# Editing a nanobody against a DinB-like protein

The starting design was a nanobody of 118 residues, and modelling gave it no settled position on its target, a DinB-like domain-containing protein from Sphingobacteriaceae. Every structure and effect described here was computed, and none was measured.

Target: MSNLLIQNLVKQLQDVQDGDLWLDENFIKKIDTLTPEQALTRPIPDIHSVAEIVSHLLEWRRDCIRKLQGQKSTLTIESNENWRSNNELKQIGWKKLKDDFYASQYHLIRLIEIRDDAFLAQECGTYTFQALLEGMIHHDLYHLGQIGISIKLLKVHGLLK

Starting nanobody: QVQLQESGGGLVQAGGSLRLSCAASGTSDRLVAAGWYRQAPGKEREFVATIFSDGDTIYADSVKGRFTISRDNAKNTVYLQMNSLKPEDTAVYYCAVYGTRIRSGSYWGQGTQVTVSS

This is the structural model for those sequences.
Amino acid sequence: MSNLLIQNLVKQLQDVQDGDLWLDENFIKKIDTLTPEQALTRPIPDIHSVAEIVSHLLEWRRDCIRKLQGQKSTLTIESNENWRSNNELKQIGWKKLKDDFYASQYHLIRLIEIRDDAFLAQECGTYTFQALLEGMIHHDLYHLGQIGISIKLLKVHGLLK
Amino acid sequence: QVQLQESGGGLVQAGGSLRLSCAASGTSDRLVAAGWYRQAPGKEREFVATIFSDGDTIYADSVKGRFTISRDNAKNTVYLQMNSLKPEDTAVYYCAVYGTRIRSGSYWGQGTQVTVSS
Repeated sequence: MSNLLIQNLVKQLQDVQDGDLWLDENFIKKIDTLTPEQALTRPIPDIHSVAEIVSHLLEWRRDCIRKLQGQKSTLTIESNENWRSNNELKQIGWKKLKDDFYASQYHLIRLIEIRDDAFLAQECGTYTFQALLEGMIHHDLYHLGQIGISIKLLKVHGLLK
Repeated sequence: QVQLQESGGGLVQAGGSLRLSCAASGTSDRLVAAGWYRQAPGKEREFVATIFSDGDTIYADSVKGRFTISRDNAKNTVYLQMNSLKPEDTAVYYCAVYGTRIRSGSYWGQGTQVTVSS
């Protein structure tokens, strides 16, 4: 059975976290060395903190993991978990949030890496698993860009060198 | 450097049980996942089970319902409870642990032999 599409998706998911993307960025490079203060500070009032963005990514990745396991999706754009507040995230802690975020990508990869390409054509609600997983990569990259802007703004304000 | 010590393998009759242990030492990094793989003679190493730092678990279909992975966070120790063992479970079982990075955080133990006789 062919698994070339699976291998491609796995490589992209790995690369977004700690690999060599063409854009020369990944999540580890952007967030691993941030202090709790840096991660939990909104660079300006209307722009999410890095921690808020990481929590948002984590929750949608957990929703994807539930779908891959045949469970009902419970996350919506109206859910509190979609965008947890900085105060809640301070209680959780930046180190735990970051470690859970890293672990969730490994979890996602483990669920799909043993599959063949035929699995990707199966429906997941109104779209295929291929569309879902491609969407997760797009979502990662979209927010990686936002994290980049947040970090640049922290530098402008002197909270980061 | 991470050191992994696997134990608990041995010879057991079909239908029996074994409990494997894997103790990790020598790291200040938080381990975000740990798991078990196995390799039977003449076969590729195959995935058995993984446990993540948030407590979620994944099992290979061939062991689901018979094997249970668990961890003791305080001891950095991972366990594999193997029940209803079959001759096809005969293999060297390897522990693997993962740090915060997918590619550079994988460490492997020396393996422990499990032999299931008819």

Residues are numbered sequentially along each chain, without an antibody numbering scheme. Each mutant was made from the baseline, the best design up to that point, and compared with it. Edited residues always belong to the nanobody.

Mutant 1. With valine in place of Ile58 in CDR2, plus tryptophan in place of Tyr98 and threonine in place of Ile102 in CDR3, the nanobody was predicted to bind more weakly. Neither version docked convincingly, so no contact explained the decline.

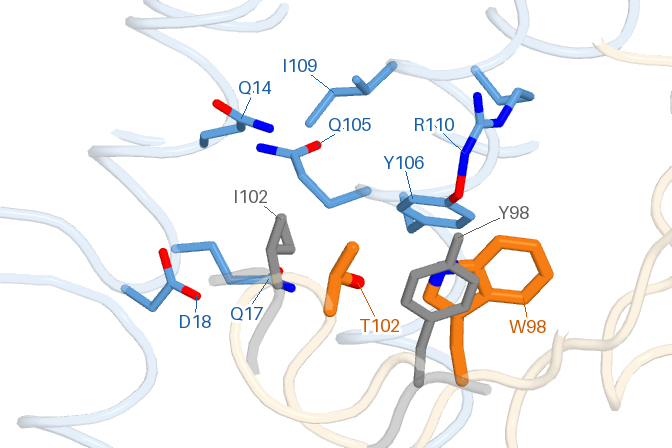
Threonine in place of Ile102 and tryptophan in place of Tyr98 near target Gln14, Asp18 and Tyr106, with old side chains gray, new ones orange and target residues blue. Each close-up shows one of several predicted models, with close polar atoms joined by dashes; some don't hold up in repeat predictions, and the text doesn't count them.

Mutant 2. Methionine in place of Val32 in CDR1 and asparagine in place of Ile102 also weakened predicted binding. The placement remained uncertain, leaving the cause unknown.

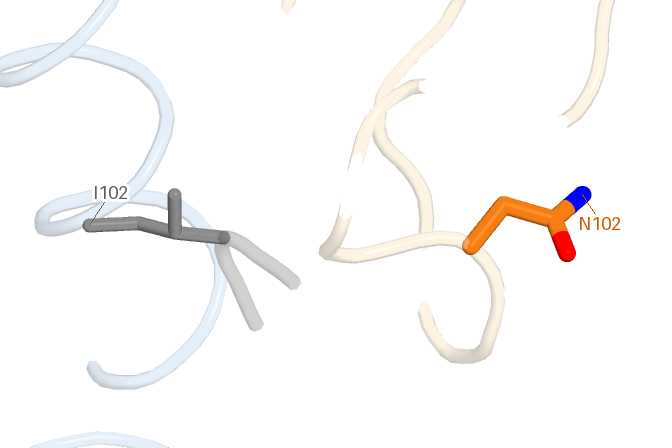
Asparagine in place of Ile102, with the old nanobody laid onto the new pose and no target residue near enough to draw.

Mutant 3. Leucine in place of each of Phe52 (CDR2), Tyr98 and Ile102 gave a design predicted to bind more weakly. All three positions stayed hydrophobic, but there was no reliable interface to interpret.

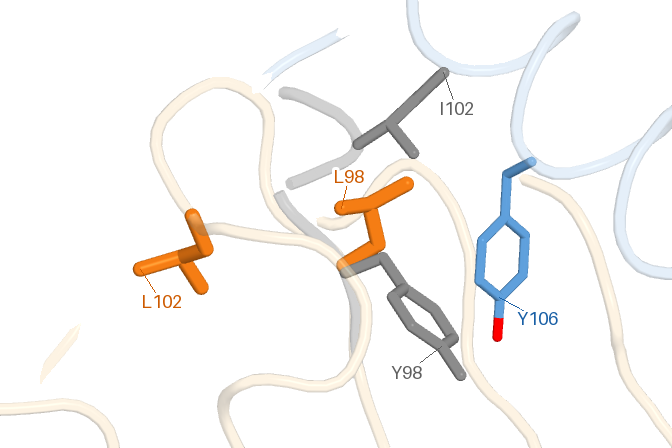
Leucine in place of Ile102 and Tyr98 near target Tyr106, with the old nanobody laid onto the new pose.

Mutant 4. Leucine in place of Phe52, phenylalanine in place of Ile58 and proline in place of Thr100 (CDR3) were together predicted to loosen binding. Proline restricts a loop's backbone, though without a defined pose its role was unclear.

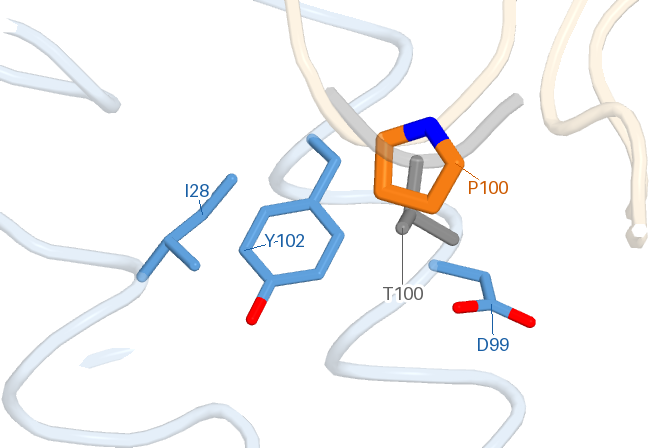
Proline in place of Thr100, with target Ile28, Asp99 and Tyr102.

Mutant 5. Glutamine in place of Phe52, histidine in place of Asp56 (CDR2) and glutamate in place of Ile102 produced a weaker predicted binder. Two hydrophobic side chains had become polar, and again no clear placement emerged. The starting design remained the baseline.

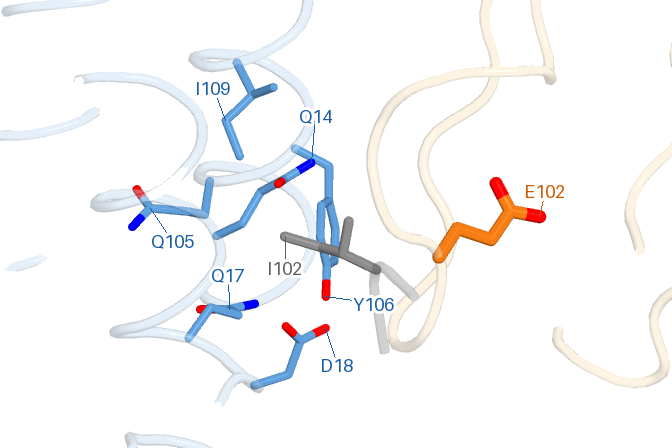
Glutamate in place of Ile102, with target Gln14, Gln17, Asp18 and Tyr106.

Mutant 6. With isoleucine in place of Phe52, asparagine in place of Ser53 (CDR2) and lysine in place of Arg103 (CDR3), the nanobody was predicted to bind more tightly. A well-defined pose appeared for the first time. Ile52 rested against Ala103 and His107 on a target helix, while Asn53 only grazed target Asp99 and Ala103. Lys103 lay against Asp18 in a target loop, hydrogen-bonded to it through the backbone, and formed a salt bridge with target Asp20. Hydrophobic packing and charge pairing may both have helped, but the edits could not be separated. All three entered the baseline.

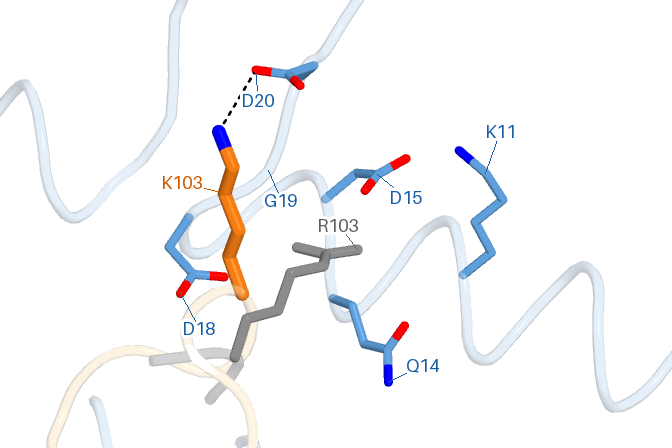
Lysine in place of Arg103, with target Asp15, Asp18 and Asp20.

Mutant 7. Asparagine in place of Arg30 (CDR1), leucine in place of Ile52 and tryptophan in place of Ile102 led to far weaker predicted binding. The defined pose vanished. Arg30 had formed salt bridges with target Asp32 and Asp99, albeit near the like charges of target Lys95 and Lys98, and neutral asparagine cannot pair that way. Ile102 had nestled among target Gln14, Gln17, Gln105 and Tyr106, where tryptophan may have been too large. The altered branching at position 52 was another possible cause. The edits were dropped.

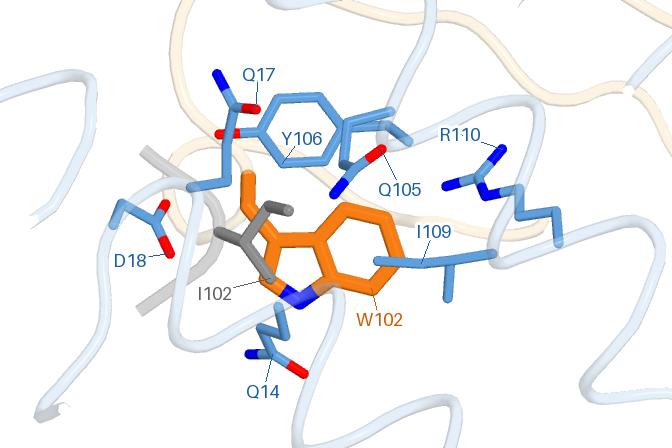
Tryptophan in place of Ile102, with target Gln14, Gln17, Gln105 and Tyr106.

Mutant 8. A design carrying asparagine in place of Ile58, with arginine in place of Gly99 and isoleucine in place of Ser104 in CDR3, was predicted to bind much more weakly. It had no dependable placement. Ile58 had covered target His107, Arg110 and Leu111, a surface probably ill suited to a small polar amide. Gly99 had made a backbone hydrogen bond to target Tyr106, which arginine might have crowded, whereas Ser104 had merely brushed target Asp18. The baseline stood.

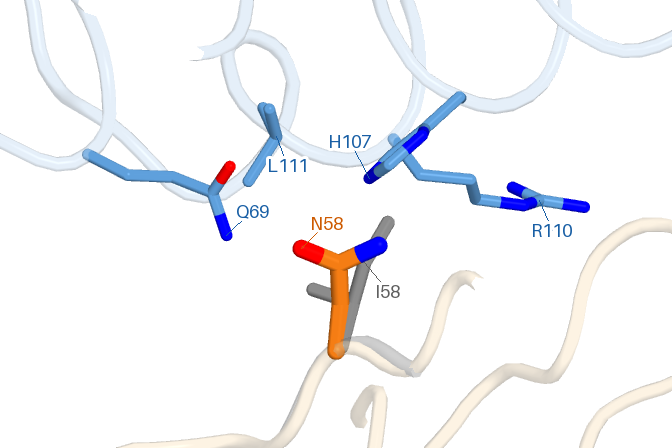
Asparagine in place of Ile58, with the mutant laid onto the earlier pose beside target His107, Arg110 and Leu111.

Mutant 9. Histidine in place of Tyr98, alanine in place of Thr100 and asparagine in place of Lys103 were jointly predicted to tighten binding. His98 kept tyrosine's packing on target Tyr106 and hydrogen-bonded to that residue instead of target Arg110. Ala100 still touched target Tyr102 and added a backbone hydrogen bond to target Gln17. Asn103 gave up the salt bridge but gained hydrogen bonds to target Asp15, Asp18 and the backbone of Gln14, so a short amide seemed to fit this acidic edge well.

Elsewhere, nanobody Val32 gained contact with target Tyr102, and nanobody Ala33 and Ile52 with target Tyr106. Nanobody Gly99 lost its hydrogen bond, and nanobody Asp54 lost both a salt bridge to target Arg62 and an unfavorable approach to target Asp100. No single edit could be credited, and all three were carried forward.

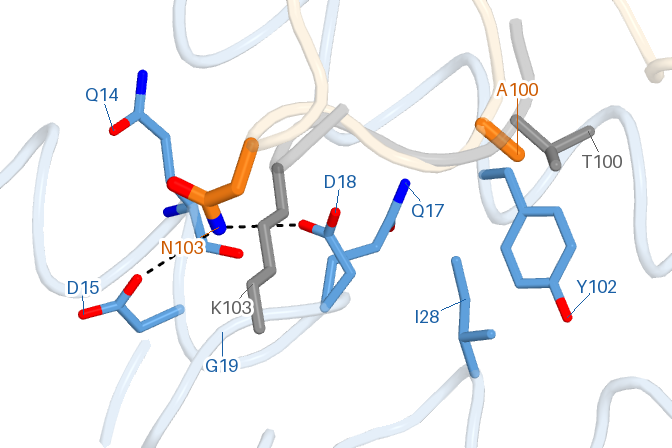
Asparagine in place of Lys103 and alanine in place of Thr100, with target Asp15, Gln17, Asp18 and Tyr102.

Mutant 10. Proline in place of Ile52, on its own, made predicted binding far weaker. Isoleucine had lain across target Tyr106 and His107, and with proline the nanobody no longer docked reliably. Proline probably shortened that reach or distorted CDR2, since it lacks a backbone hydrogen-bond donor. Ile52 was retained.

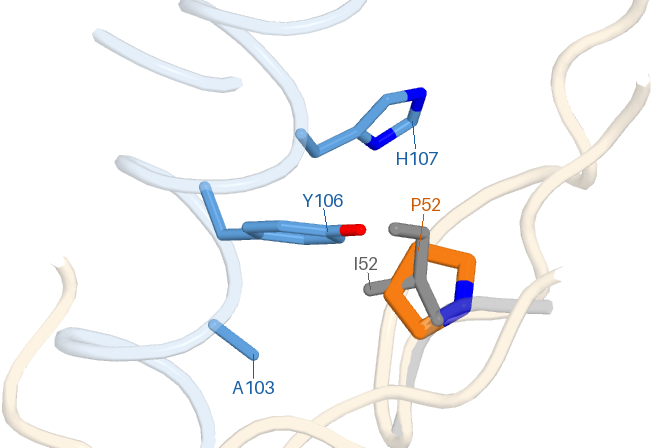
Proline in place of Ile52, with target Ala103, Tyr106 and His107.

Mutant 11. Given valine in place of Leu31 (CDR1) and leucine in place of Ile102, the nanobody was predicted to bind more tightly. Position 31 had no consistent target contact either way. Leu102 kept the packing on target Gln14, Gln17 and Gln105 and the backbone hydrogen bond to target Asp18, and it also reached target Tyr106. Nanobody Arg30 stopped touching target Asp99. Leucine may have filled its niche better, although an indirect effect of Val31 remained possible and Leu102 had not been enough in mutant 3. Both edits joined the baseline.

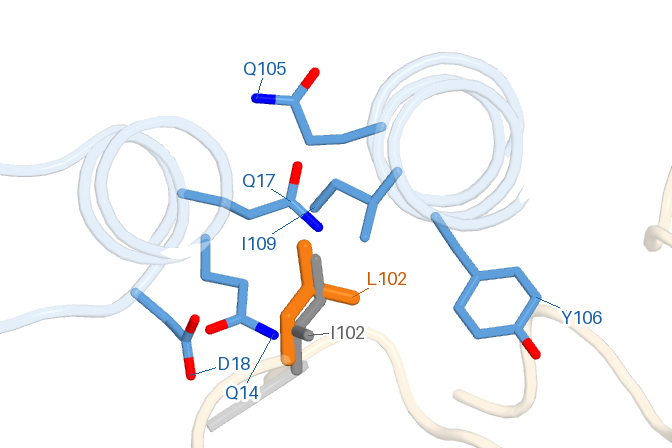
Leucine in place of Ile102, with target Gln14, Gln17, Gln105 and Tyr106.

Mutant 12. Tyrosine in place of Arg101 in CDR3 left predicted binding essentially unchanged. Both side chains lay against target Asp18 and Ile28, suggesting that a broad surface mattered more here than positive charge. The baseline kept arginine.

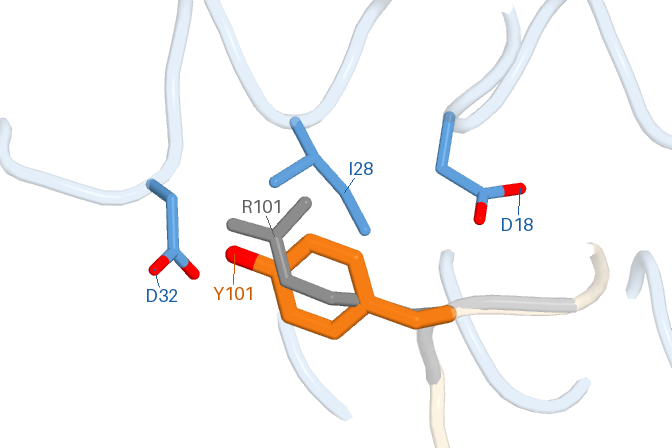
Tyrosine in place of Arg101, with target Asp18, Ile28 and Asp32.

Mutant 13. Proline in place of Thr50 (CDR2) and threonine in place of Leu102 were predicted to weaken binding greatly. No credible pose survived. Proline removed the hydroxyl of a residue that had hydrogen-bonded to target Tyr106, and the smaller, more polar threonine probably underfilled leucine's niche. Either could have been responsible, and neither was kept.

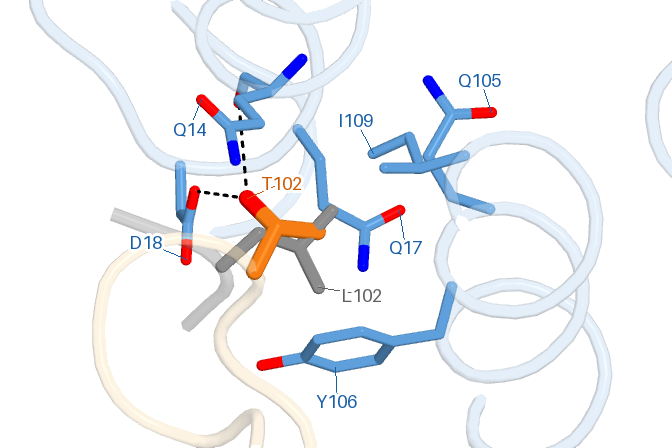
Threonine in place of Leu102, with target Gln14, Gln17, Gln105 and Tyr106.

Mutant 14. With asparagine in place of Arg30, leucine in place of Asp56 and aspartate in place of Asn103, predicted binding was much weaker. The placement again became uncertain. Arg30 had paired with target Asp32, and Asp56 had touched target His107. Aspartate at 103 would replace a hydrogen-bond donor with a negative charge beside target Asp15 and Asp18, a plausible but unisolated source of repulsion. The baseline was unchanged.

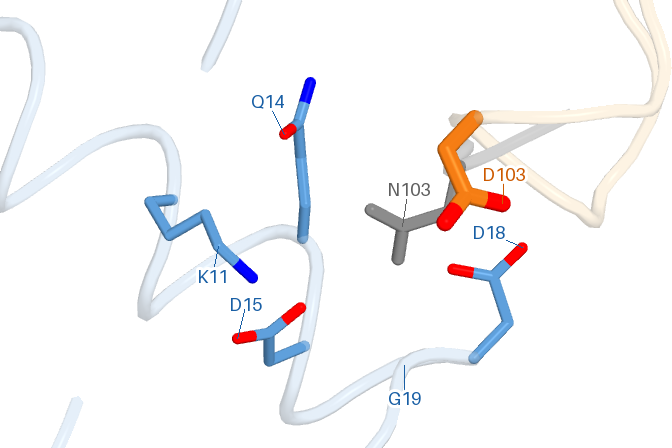
Aspartate in place of Asn103, with target Gln14, Asp15 and Asp18.

Mutant 15. Valine in place of Ile58 was predicted to bind more tightly. The shorter side chain kept contact with target Arg110 and Leu111 but no longer reached His107. The contacts alone did not explain the gain, though CDR2 may have seated more easily. This edit, also part of mutant 1, was now isolated and was carried forward.

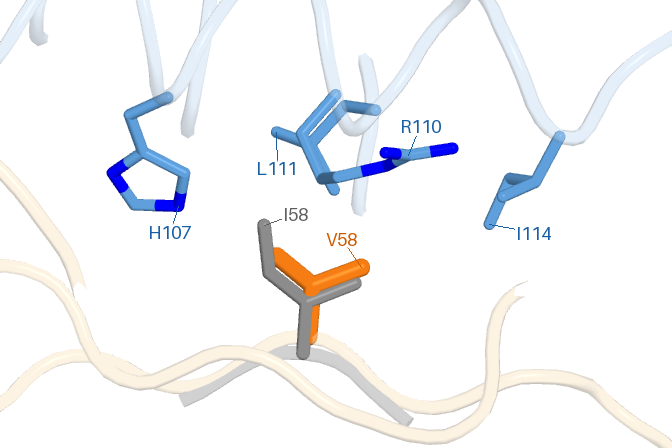
Valine in place of Ile58, with target His107, Arg110 and Leu111.

Mutant 16. Serine in place of Asp56, tyrosine in place of Arg101 and proline in place of Gly105 (CDR3) yielded a tighter predicted binder. Ser56 only skimmed target His107, where aspartate had packed. Tyr101 covered target Asp18 and Ile28, whereas arginine in this baseline had touched only Ile28. Position 105 made no lasting target contact, though proline may have stiffened the loop. Tyrosine alone had been neutral in mutant 12, so the gain probably involved the other edits or the changed background. All three were kept.

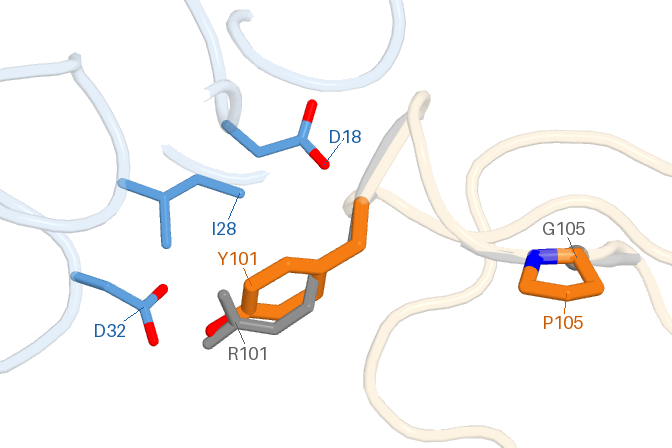
Tyrosine in place of Arg101 and proline in place of Gly105, with target Asp18, Ile28 and Asp32.

Mutant 16 was the best design overall, with a well-defined modelled interface and far tighter predicted binding than the start.

Final nanobody: QVQLQESGGGLVQAGGSLRLSCAASGTSDRVVAAGWYRQAPGKEREFVATIINDGSTVYADSVKGRFTISRDNAKNTVYLQMNSLKPEDTAVYYCAVHGAYLNSPSYWGQGTQVTVSS

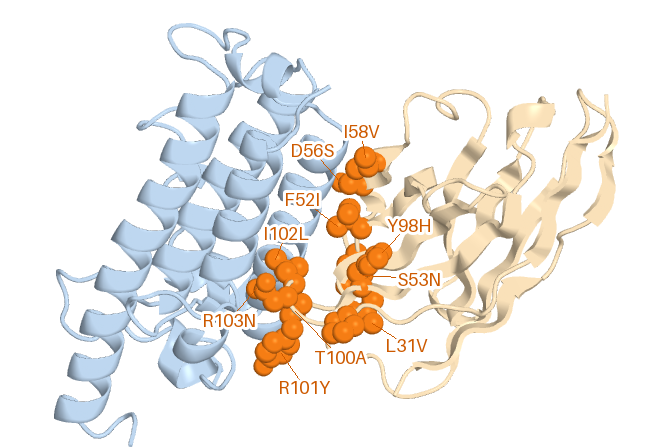
The final complex, with the target pale blue, the nanobody pale orange and side chains that differ from the start as orange spheres.

The predictions favored a binder that covered the target helix from Tyr102 to Ile114, centering on Tyr106. Nanobody Val32, Ala33, Thr50, Ile52 and His98 surrounded that tyrosine, with histidine adding a hydrogen bond. Further along, framework Tyr37 hydrogen-bonded to target Arg110, framework Phe47 lay against target Arg110 and Ile114, and compact Val58 met target Arg110 and Leu111.

On the neighboring helix and loop, the predictions favored a small residue at nanobody position 100, a broad one at 101, a medium aliphatic one at 102 and a neutral hydrogen-bond donor at 103 facing target Asp15 and Asp18. Nanobody Arg30 supplied a positive partner for target Asp32.

The clearest thing to avoid was proline at nanobody position 52. Weaker evidence, from combined edits, argued against proline at 50, asparagine at 30 or 58, bulk at 99, polar or oversized side chains at 102, and negative charge at 103.